# Substitutions in a nanobody against a Monodopsidaceae fibronectin type-III domain-containing protein

Target, a fibronectin type-III domain-containing protein from Monodopsidaceae: MTPEVLLPPEEPRFVAAEDTSIRVEWDAVDTLRYRIQYKEYLQSWEEAAQVDVPSGQNRMVAALPDLQPCATYCVRLVAVDEDGLESPPGPEIFVDTQAANCTPKHKKACCIC

Starting nanobody, numbered sequentially along the chain: QVQLVETGGGLVQAGGSLRLSCAASGNISRFAIMGWYRQAPGKQRELVAAIYSDGNTYYADSVQGRFTISRDNAKNAVYLQMNSLTPEDTAVYFCNALRPAIPGGRSYYNYWGQGTQVTVSS

Predicted structure:
């Protein structure tokens, strides 16, 4: 059996952002696991963090924890097959976190970056 | 739909200079961040320089003092002046632009150009 080439996943979709977390979603392919790689805009990808997501089906949602407030983050997916083979990373998205003192009623005044 | 087109790449001797241009089909005043990235063979694409809507700039350490990013809203273009080039600067250079998806929102529409090759010979 020849090795299968694992295609890069699609870009994740933005769901929500708070001051120290971001939630994203994507459409999962059966039998694949996913890694979410993320970094601040000005960091290199060698400095990036990641979250391992267990396999699931259809729409997947995950939270990126422990982020800096008032920062722009780059987020991309990597697929992982049953044998642990990683895909190339998919396209990245860009998302801002909220300011540290943001509350829902003060949303417009919160991001003083 | 915005399109970005890079020009100005080519072959240059070490120590030489090049100026890259990124022409946008849309009004660049709507972009919060525009930047130049580069990707060398076998490496990941990396941010080289960025310019914010307020005019603030950022440069990667490897190009600080040698490269200058600027923009011209009247010509709808962003530029990268590259001086004192070394073979390590050899890469495909991509223009990137980020526009808020909705006013006051946290996500961006992300636009990439097709890239322009820069080759620095020793």
């Amino acid at each position: 059996m020849t090795p299968e080439v694992l295609l890069p996943p699609e870009e994740p979709r933005f769901v929500a952002a708070e001051d120290t977390s971001i939630r994203v979603e994507w459409d999962a392919v059966d039998t694949l696991r996913y890694r979410i790689q993320y970094k601040e805009y000005l960091q290199s990808w060698e400095e990036a963090a990641q979250v391992d997501v267990p396999s699931g089906q259809n729409r997947m949602v995950a939270a990126l924890p422990d982020l800096q407030p008032c920062a722009t983050y780059c987020v991309r997916l990597v697929a992982v097959d049953e044998d642990g083979l990683e895909s190339p990373p998919g396209p990245e998205i860009f998302v801002d976190t909220q300011a540290a003192n943001c509350t829902p009623k003060h949303k417009k005044a919160c991001c003083i970056c | 739909q915005v399109q970005l087109v890079e020009t100005g790449g080519g072959l240059v001797q070490a120590g030489g200079s090049l100026r890259l241009s990124c022409a946008a089909s849309g009004n660049i005043s709507r972009f919060a961040i525009m930047g130049w990235y580069r990707q060398a063979p076998g490496k990941q694409r990396e941010l080289v320089a960025a310019i914010y809507s307020d005019g603030n700039t950022y440069y990667a350490d490897s190009v600080q003092g040698r490269f200058t990013i600027s923009r011209d809203n009247a010509k709808n273009a962003v530029y990268l002046q590259m001086n004192s080039l070394t073979p390590e600067d050899t890469a495909v250079y991509f223009c990137n632009a980020l526009r808020p998806a909705i006013p006051g929102g946290r996500s961006y529409y992300n636009y990439w150009g097709q890239g322009t090759q820069v080759t620095v010979s020793s």

All structures and binding outcomes here were predicted from modeled complexes, not measured.

1. R106S and S107A, in CDR3, were predicted to leave the binder better able to bind. Ser106 gave up arginine's contacts with target Ala17 and Gln98, kept Phe14 and the backbone pairing with Asp96, and added a hydrogen bond to that residue's backbone. Ala107 still touched Phe14. Small side chains may have fitted these strands better, though neither substitution was isolated. The variant became the parent for the next trials.

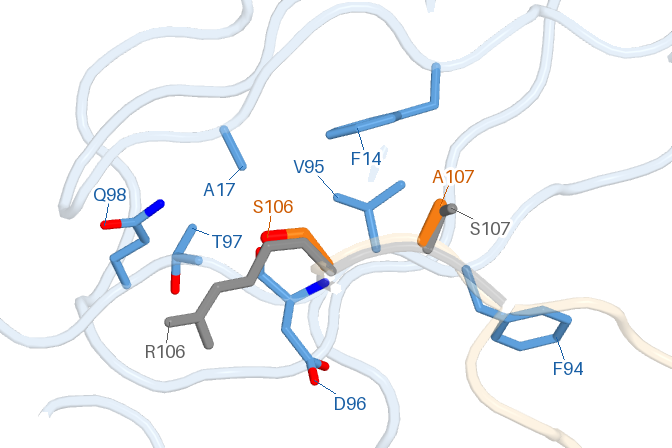
R106S and S107A near target Phe14, Ala17, Asp96 and Gln98, with old side chains gray, new ones orange and target residues blue. Only one of the repeated predictions is pictured each time, with dashes for its possible hydrogen bonds; only those that persist from model to model count as bonds in the text.

2. For Y108G, in CDR3, predicted affinity fell far below the parent's. Tyr108 had paired its backbone with target Phe94, lain against Phe94 and Asp96, and hydrogen-bonded to Asp96. The variant could not be placed reliably. Glycine probably both removed packing and loosened the paired backbone.

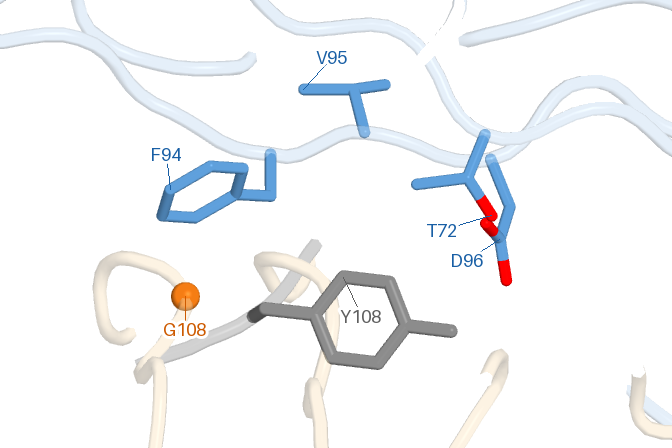
Y108G with target Phe94, Val95 and Asp96.

3. Relative to the parent, N110Y in CDR3 greatly weakened the modeled association. Tyr110 kept asparagine's contact with target Phe94, added Ile93 and hydrogen-bonded to Glu11. Elsewhere, binder Ile33 reached target Thr72, and binder Tyr37 and Leu98 reached Tyr41. These gains did not explain the decline, though the bulky ring may have shifted the fit.

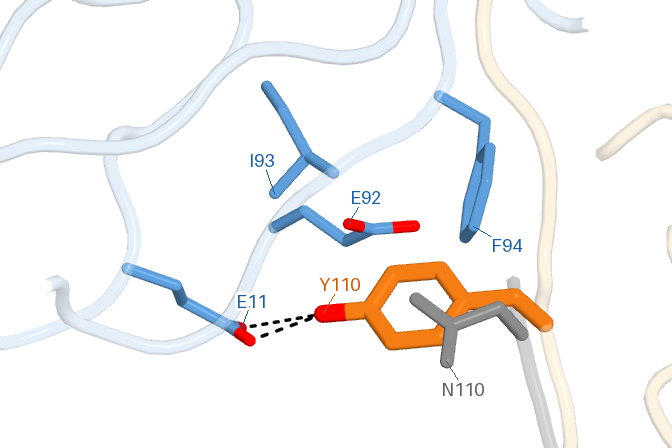
N110Y with target Glu11, Ile93 and Phe94.

4. The variant with N96F and Y108K, both in CDR3, was expected to bind far less well, and its placement was uncertain. Binder Asn96 had made no stable target contact. Lysine may have replaced Tyr108 poorly against target Phe94, but the added phenylalanine could also have disturbed the loop.

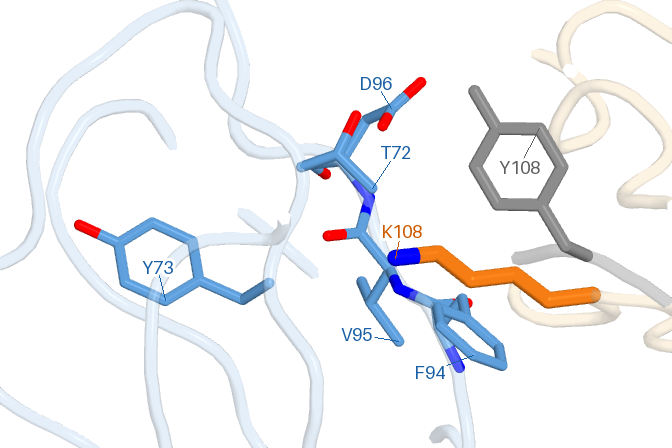
Y108K overlaid on the parent's pose, with target Phe94, Val95 and Asp96.

5. The affinity prediction for A50L, in CDR2, was a steep decline. Leu50 touched target Tyr41 as alanine had, but binder framework residue Leu47 lost its contact with that ring. The larger side chain probably crowded a snug site.

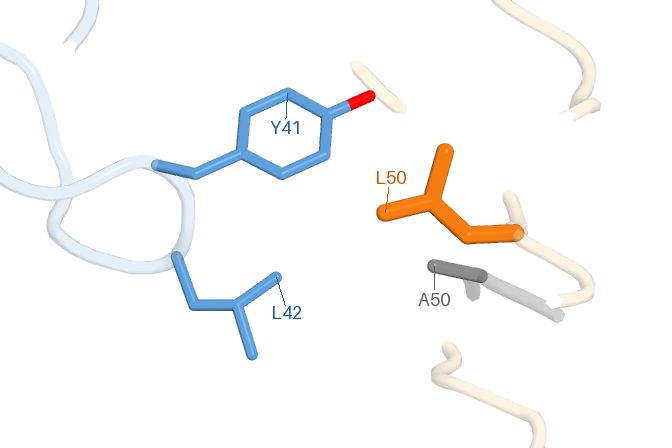
A50L with target Tyr41 and Leu42.

6. Together, A32Y in CDR1 and S106R in CDR3 sharply weakened the predicted association. Tyr32 only grazed target Thr72, where alanine had made no lasting contact. Arg106 regained Ala17 and Gln98 but lost serine's extra hydrogen bond to the Asp96 backbone. This fitted a preference for a small residue at 106, although Tyr32 may have contributed.

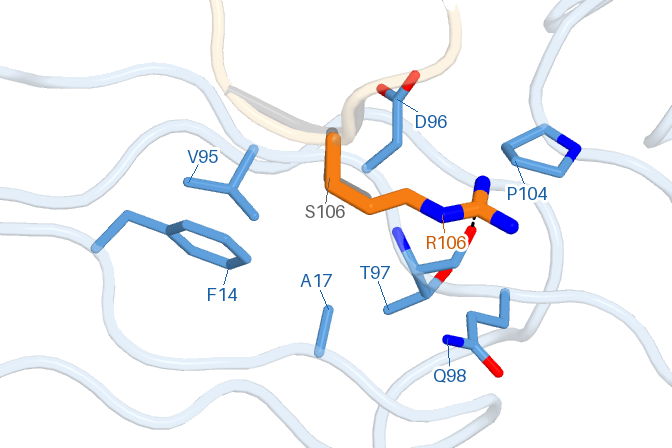
S106R with target Phe14, Ala17, Asp96 and Gln98.

7. S106G with Y108V, in CDR3, was predicted to leave the binder about as able to bind. Gly106 kept only its backbone pairing with target Asp96. Val108 lost the hydrogen bond to Asp96 but stayed paired with Phe94 and lay against Phe94, Val95 and Asp96, while binder Leu98 reached Tyr41. Valine favors strand conformations and may have preserved enough pairing and packing to replace tyrosine. The parent was kept.

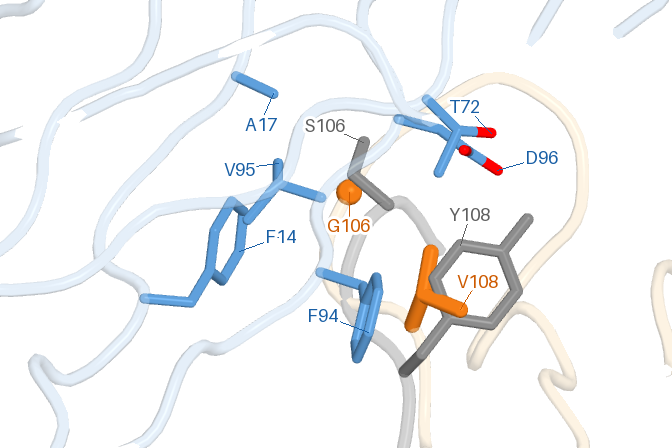
S106G and Y108V with target Phe14, Phe94, Val95 and Asp96.

8. For Y58F, in CDR2, computed affinity showed no real departure from the parent. Both rings rested against target Leu42, suggesting that the hydroxyl contributed little. Tyr58 was retained.

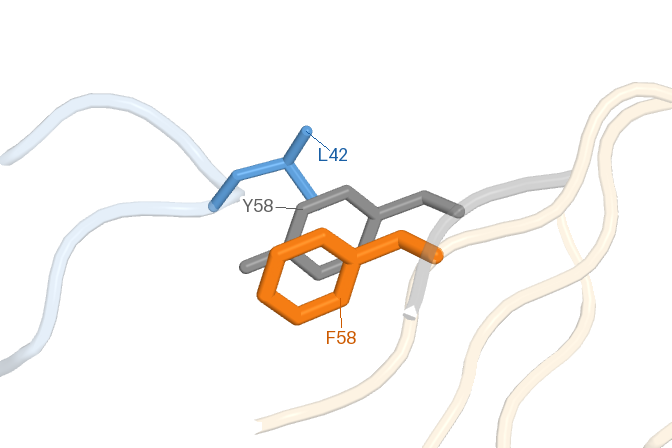
Y58F with target Leu42.

9. G35F, in CDR1, greatly weakened the modeled association relative to the parent. Gly35 had no consistent target contact, and the variant gave no dependable binding geometry. A large ring may have lacked room here, disturbing either the nanobody or its fit near target Tyr41.

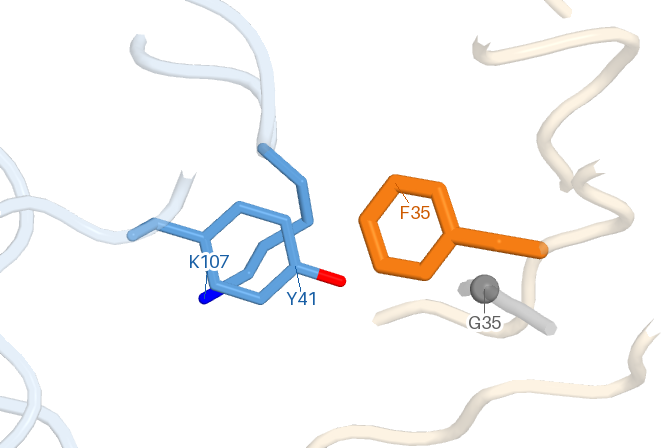
G35F with target Tyr41 and Lys107.

10. The G104L variant, in CDR3, was expected to bind about as well as the parent. Neither residue touched the target consistently, so the added hydrophobic surface apparently found no partner. Binder Ser106 lost its packing against target Asp96 at no evident cost. Gly104 was retained.

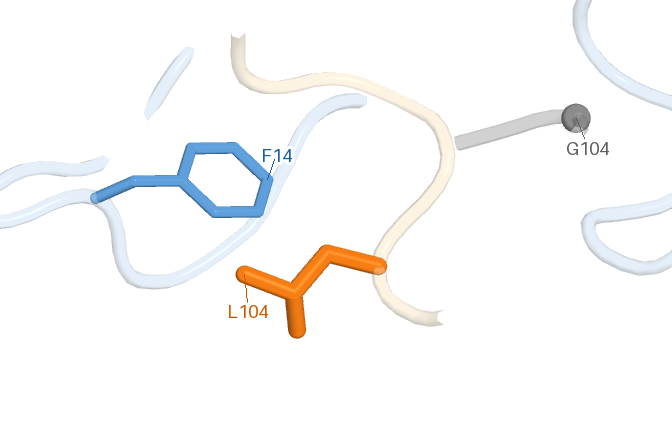
G104L near target Phe14, with the parent overlaid on the variant's pose.

11. Predicted affinity for L98G, in CDR3, dropped far below the parent's. Leu98 had lain against target Phe94, and the glycine variant had no reliable placement. Losing leucine probably uncovered part of this aromatic ring and made the loop more flexible.

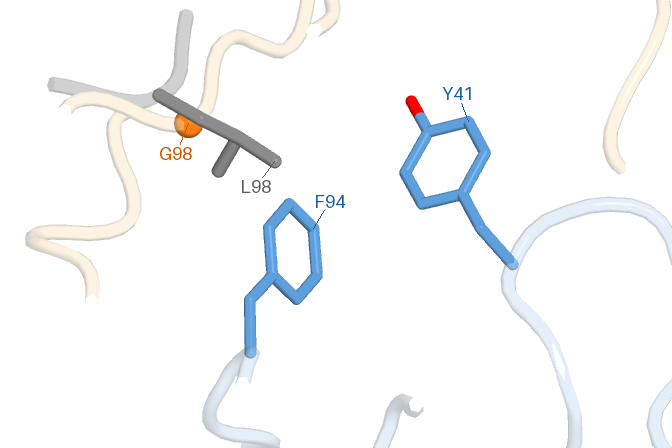
L98G with target Tyr41 and Phe94.

12. Relative to the parent, I33L in CDR1 weakened the computed association. Leu33 still touched target Tyr41, and binder Tyr37 gained a contact with it. The contacts did not account for the loss, although isoleucine's branching close to the backbone may have suited the site better.

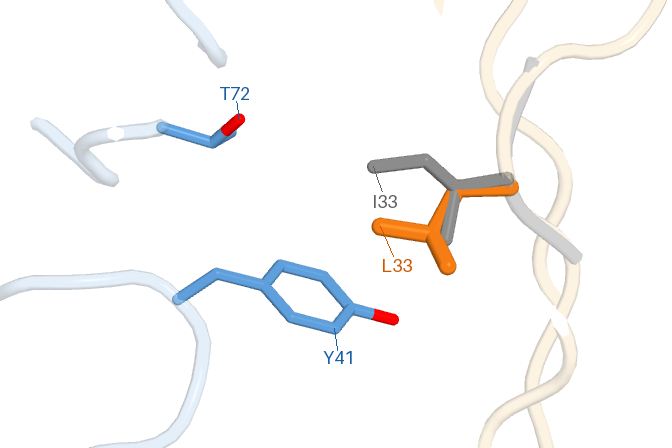
I33L with target Tyr41 and Thr72.

13. P100R, in CDR3, was predicted to make the binder better able to bind. Proline had made no persistent contact, whereas Arg100 formed a salt bridge with target Asp96. Binder Tyr58 also gained a hydrogen bond to the target's Leu42 backbone, while Ser106 lost its packing against Asp96. The new charge pair was the likeliest source of the gain. This variant became the parent.

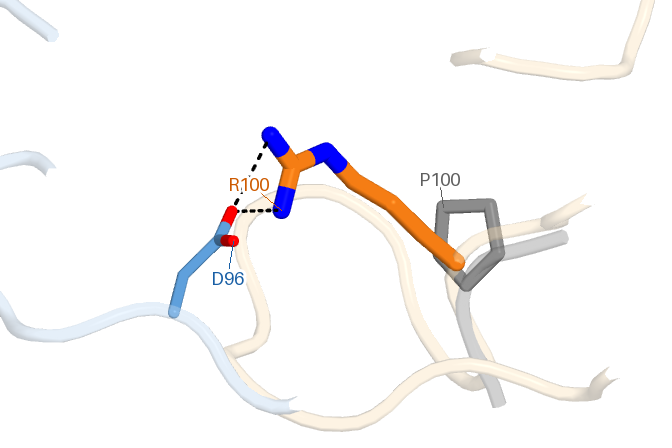
P100R with target Asp96.

14. The affinity prediction for N110D, in CDR3, was a large decline. Asn110 had touched target Phe94, while the variant's position on the target was uncertain. Aspartate is nearly the same size as asparagine, so its charge was the probable cause, sitting near hydrophobic Phe94 and acidic Glu92.

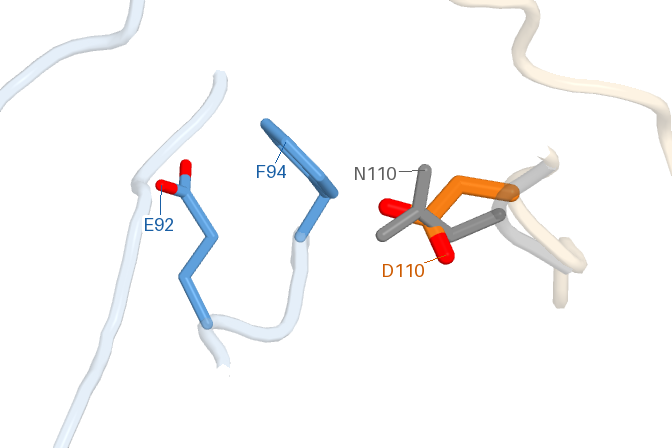
N110D overlaid on the parent's pose, with target Glu92 and Phe94.

15. S106K with Y108I, in CDR3, severely weakened the predicted association. No trustworthy complex emerged, leaving the parent's backbone pairing with target Phe94 and Asp96 in doubt. Lysine resembled the long, positive arginine of trial 6, but isoleucine also removed the tyrosine's ring and hydroxyl, and their effects could not be separated.

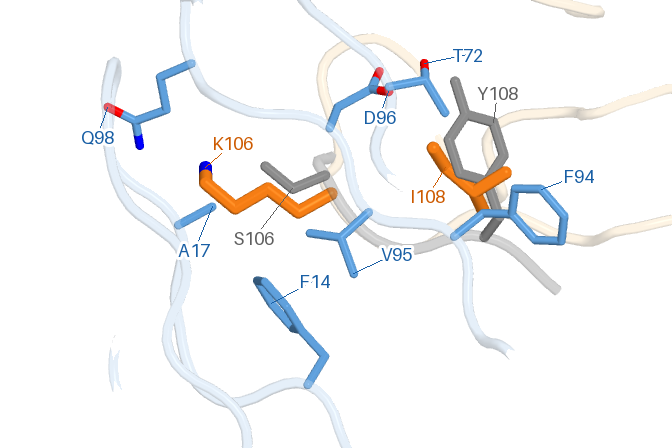
S106K and Y108I with target Phe14, Phe94, Asp96 and Gln98.

16. N110S, in CDR3, was expected to leave the binder better able to bind than the parent. Ser110 touched target Phe94 just as asparagine had, so no new contact explained the gain. Taken with the tyrosine and aspartate results, it suggested that a small, uncharged side chain fitted best. This variant became the parent.

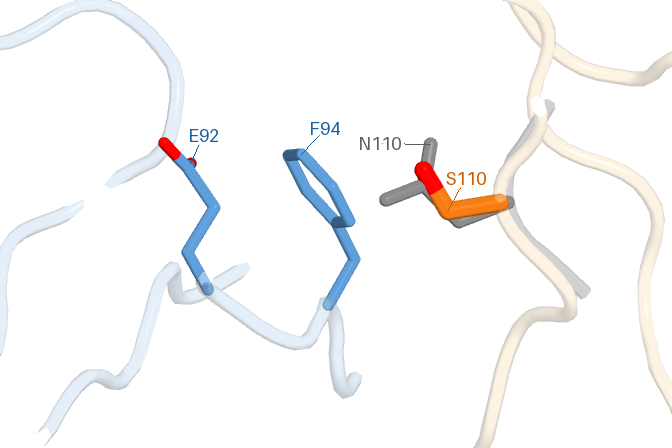
N110S with target Glu92 and Phe94.

17. For Y58N, in CDR2, modeled affinity stayed about level with the parent's. Asn58 kept the contact with target Leu42, so an aromatic ring appeared unnecessary here. Tyr58 was retained.

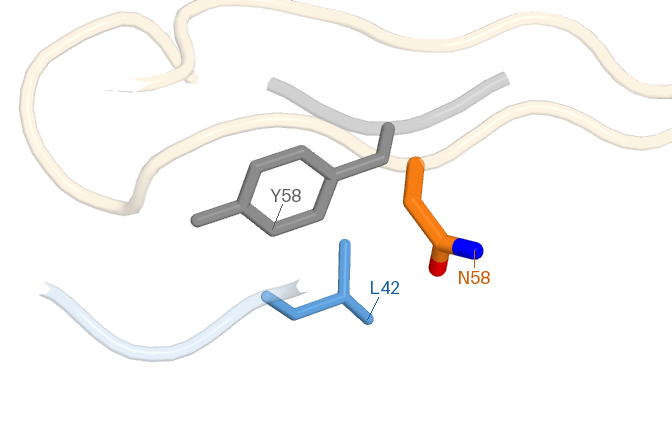
Y58N with target Leu42.

The best design overall came from trial 16 and carried P100R, R106S, S107A and N110S. It was predicted to bind far better than the starting nanobody, with a confidently modeled interface in which Ser106 also hydrogen-bonded to target Gln98.

Final sequence: QVQLVETGGGLVQAGGSLRLSCAASGNISRFAIMGWYRQAPGKQRELVAAIYSDGNTYYADSVQGRFTISRDNAKNAVYLQMNSLTPEDTAVYFCNALRRAIPGGSAYYSYWGQGTQVTVSS

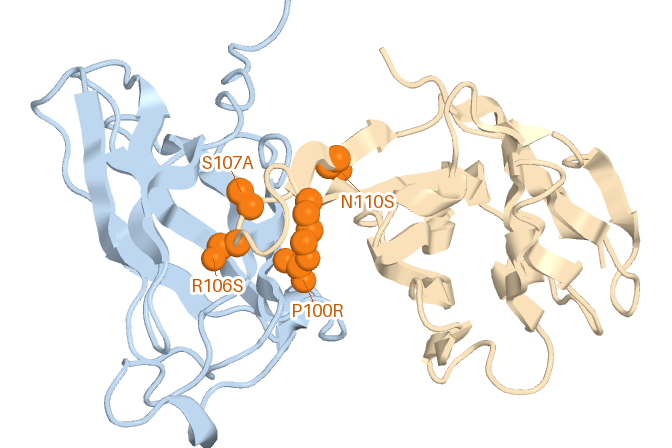
The final complex, with the target pale blue, the binder pale orange and side chains that differ from the start as orange spheres.

The predictions favored a CDR3 that paired its backbone, at binder positions 106 and 108, with the target strand bearing Phe94 and Asp96. Target Phe94 was best covered by leucine at 98, a packing side chain at 108 (tyrosine, or valine alongside Gly106) and a small, neutral serine at 110. Arginine at 100 complemented target Asp96, and the small Ser106 and Ala107 were favored as a pair beside target Phe14.

At the target's Tyr41 and Leu42 loop, the predictions favored keeping the binder's Ile33 and small Ala50, with Leu47 touching both target residues. Binder Gln44 hydrogen-bonded to target Arg76, though neither it nor Leu47 was varied. Positions 58 and 104 tolerated the substitutions tried.

The predictions disfavored added bulk at binder positions 35, 50 and 110, negative charge at 110, glycine at 98 or 108, and leucine at 33. Long, positive residues at 106 or 108 also fared poorly, but were only introduced alongside other substitutions. Extra contacts alone did not reliably raise predicted affinity.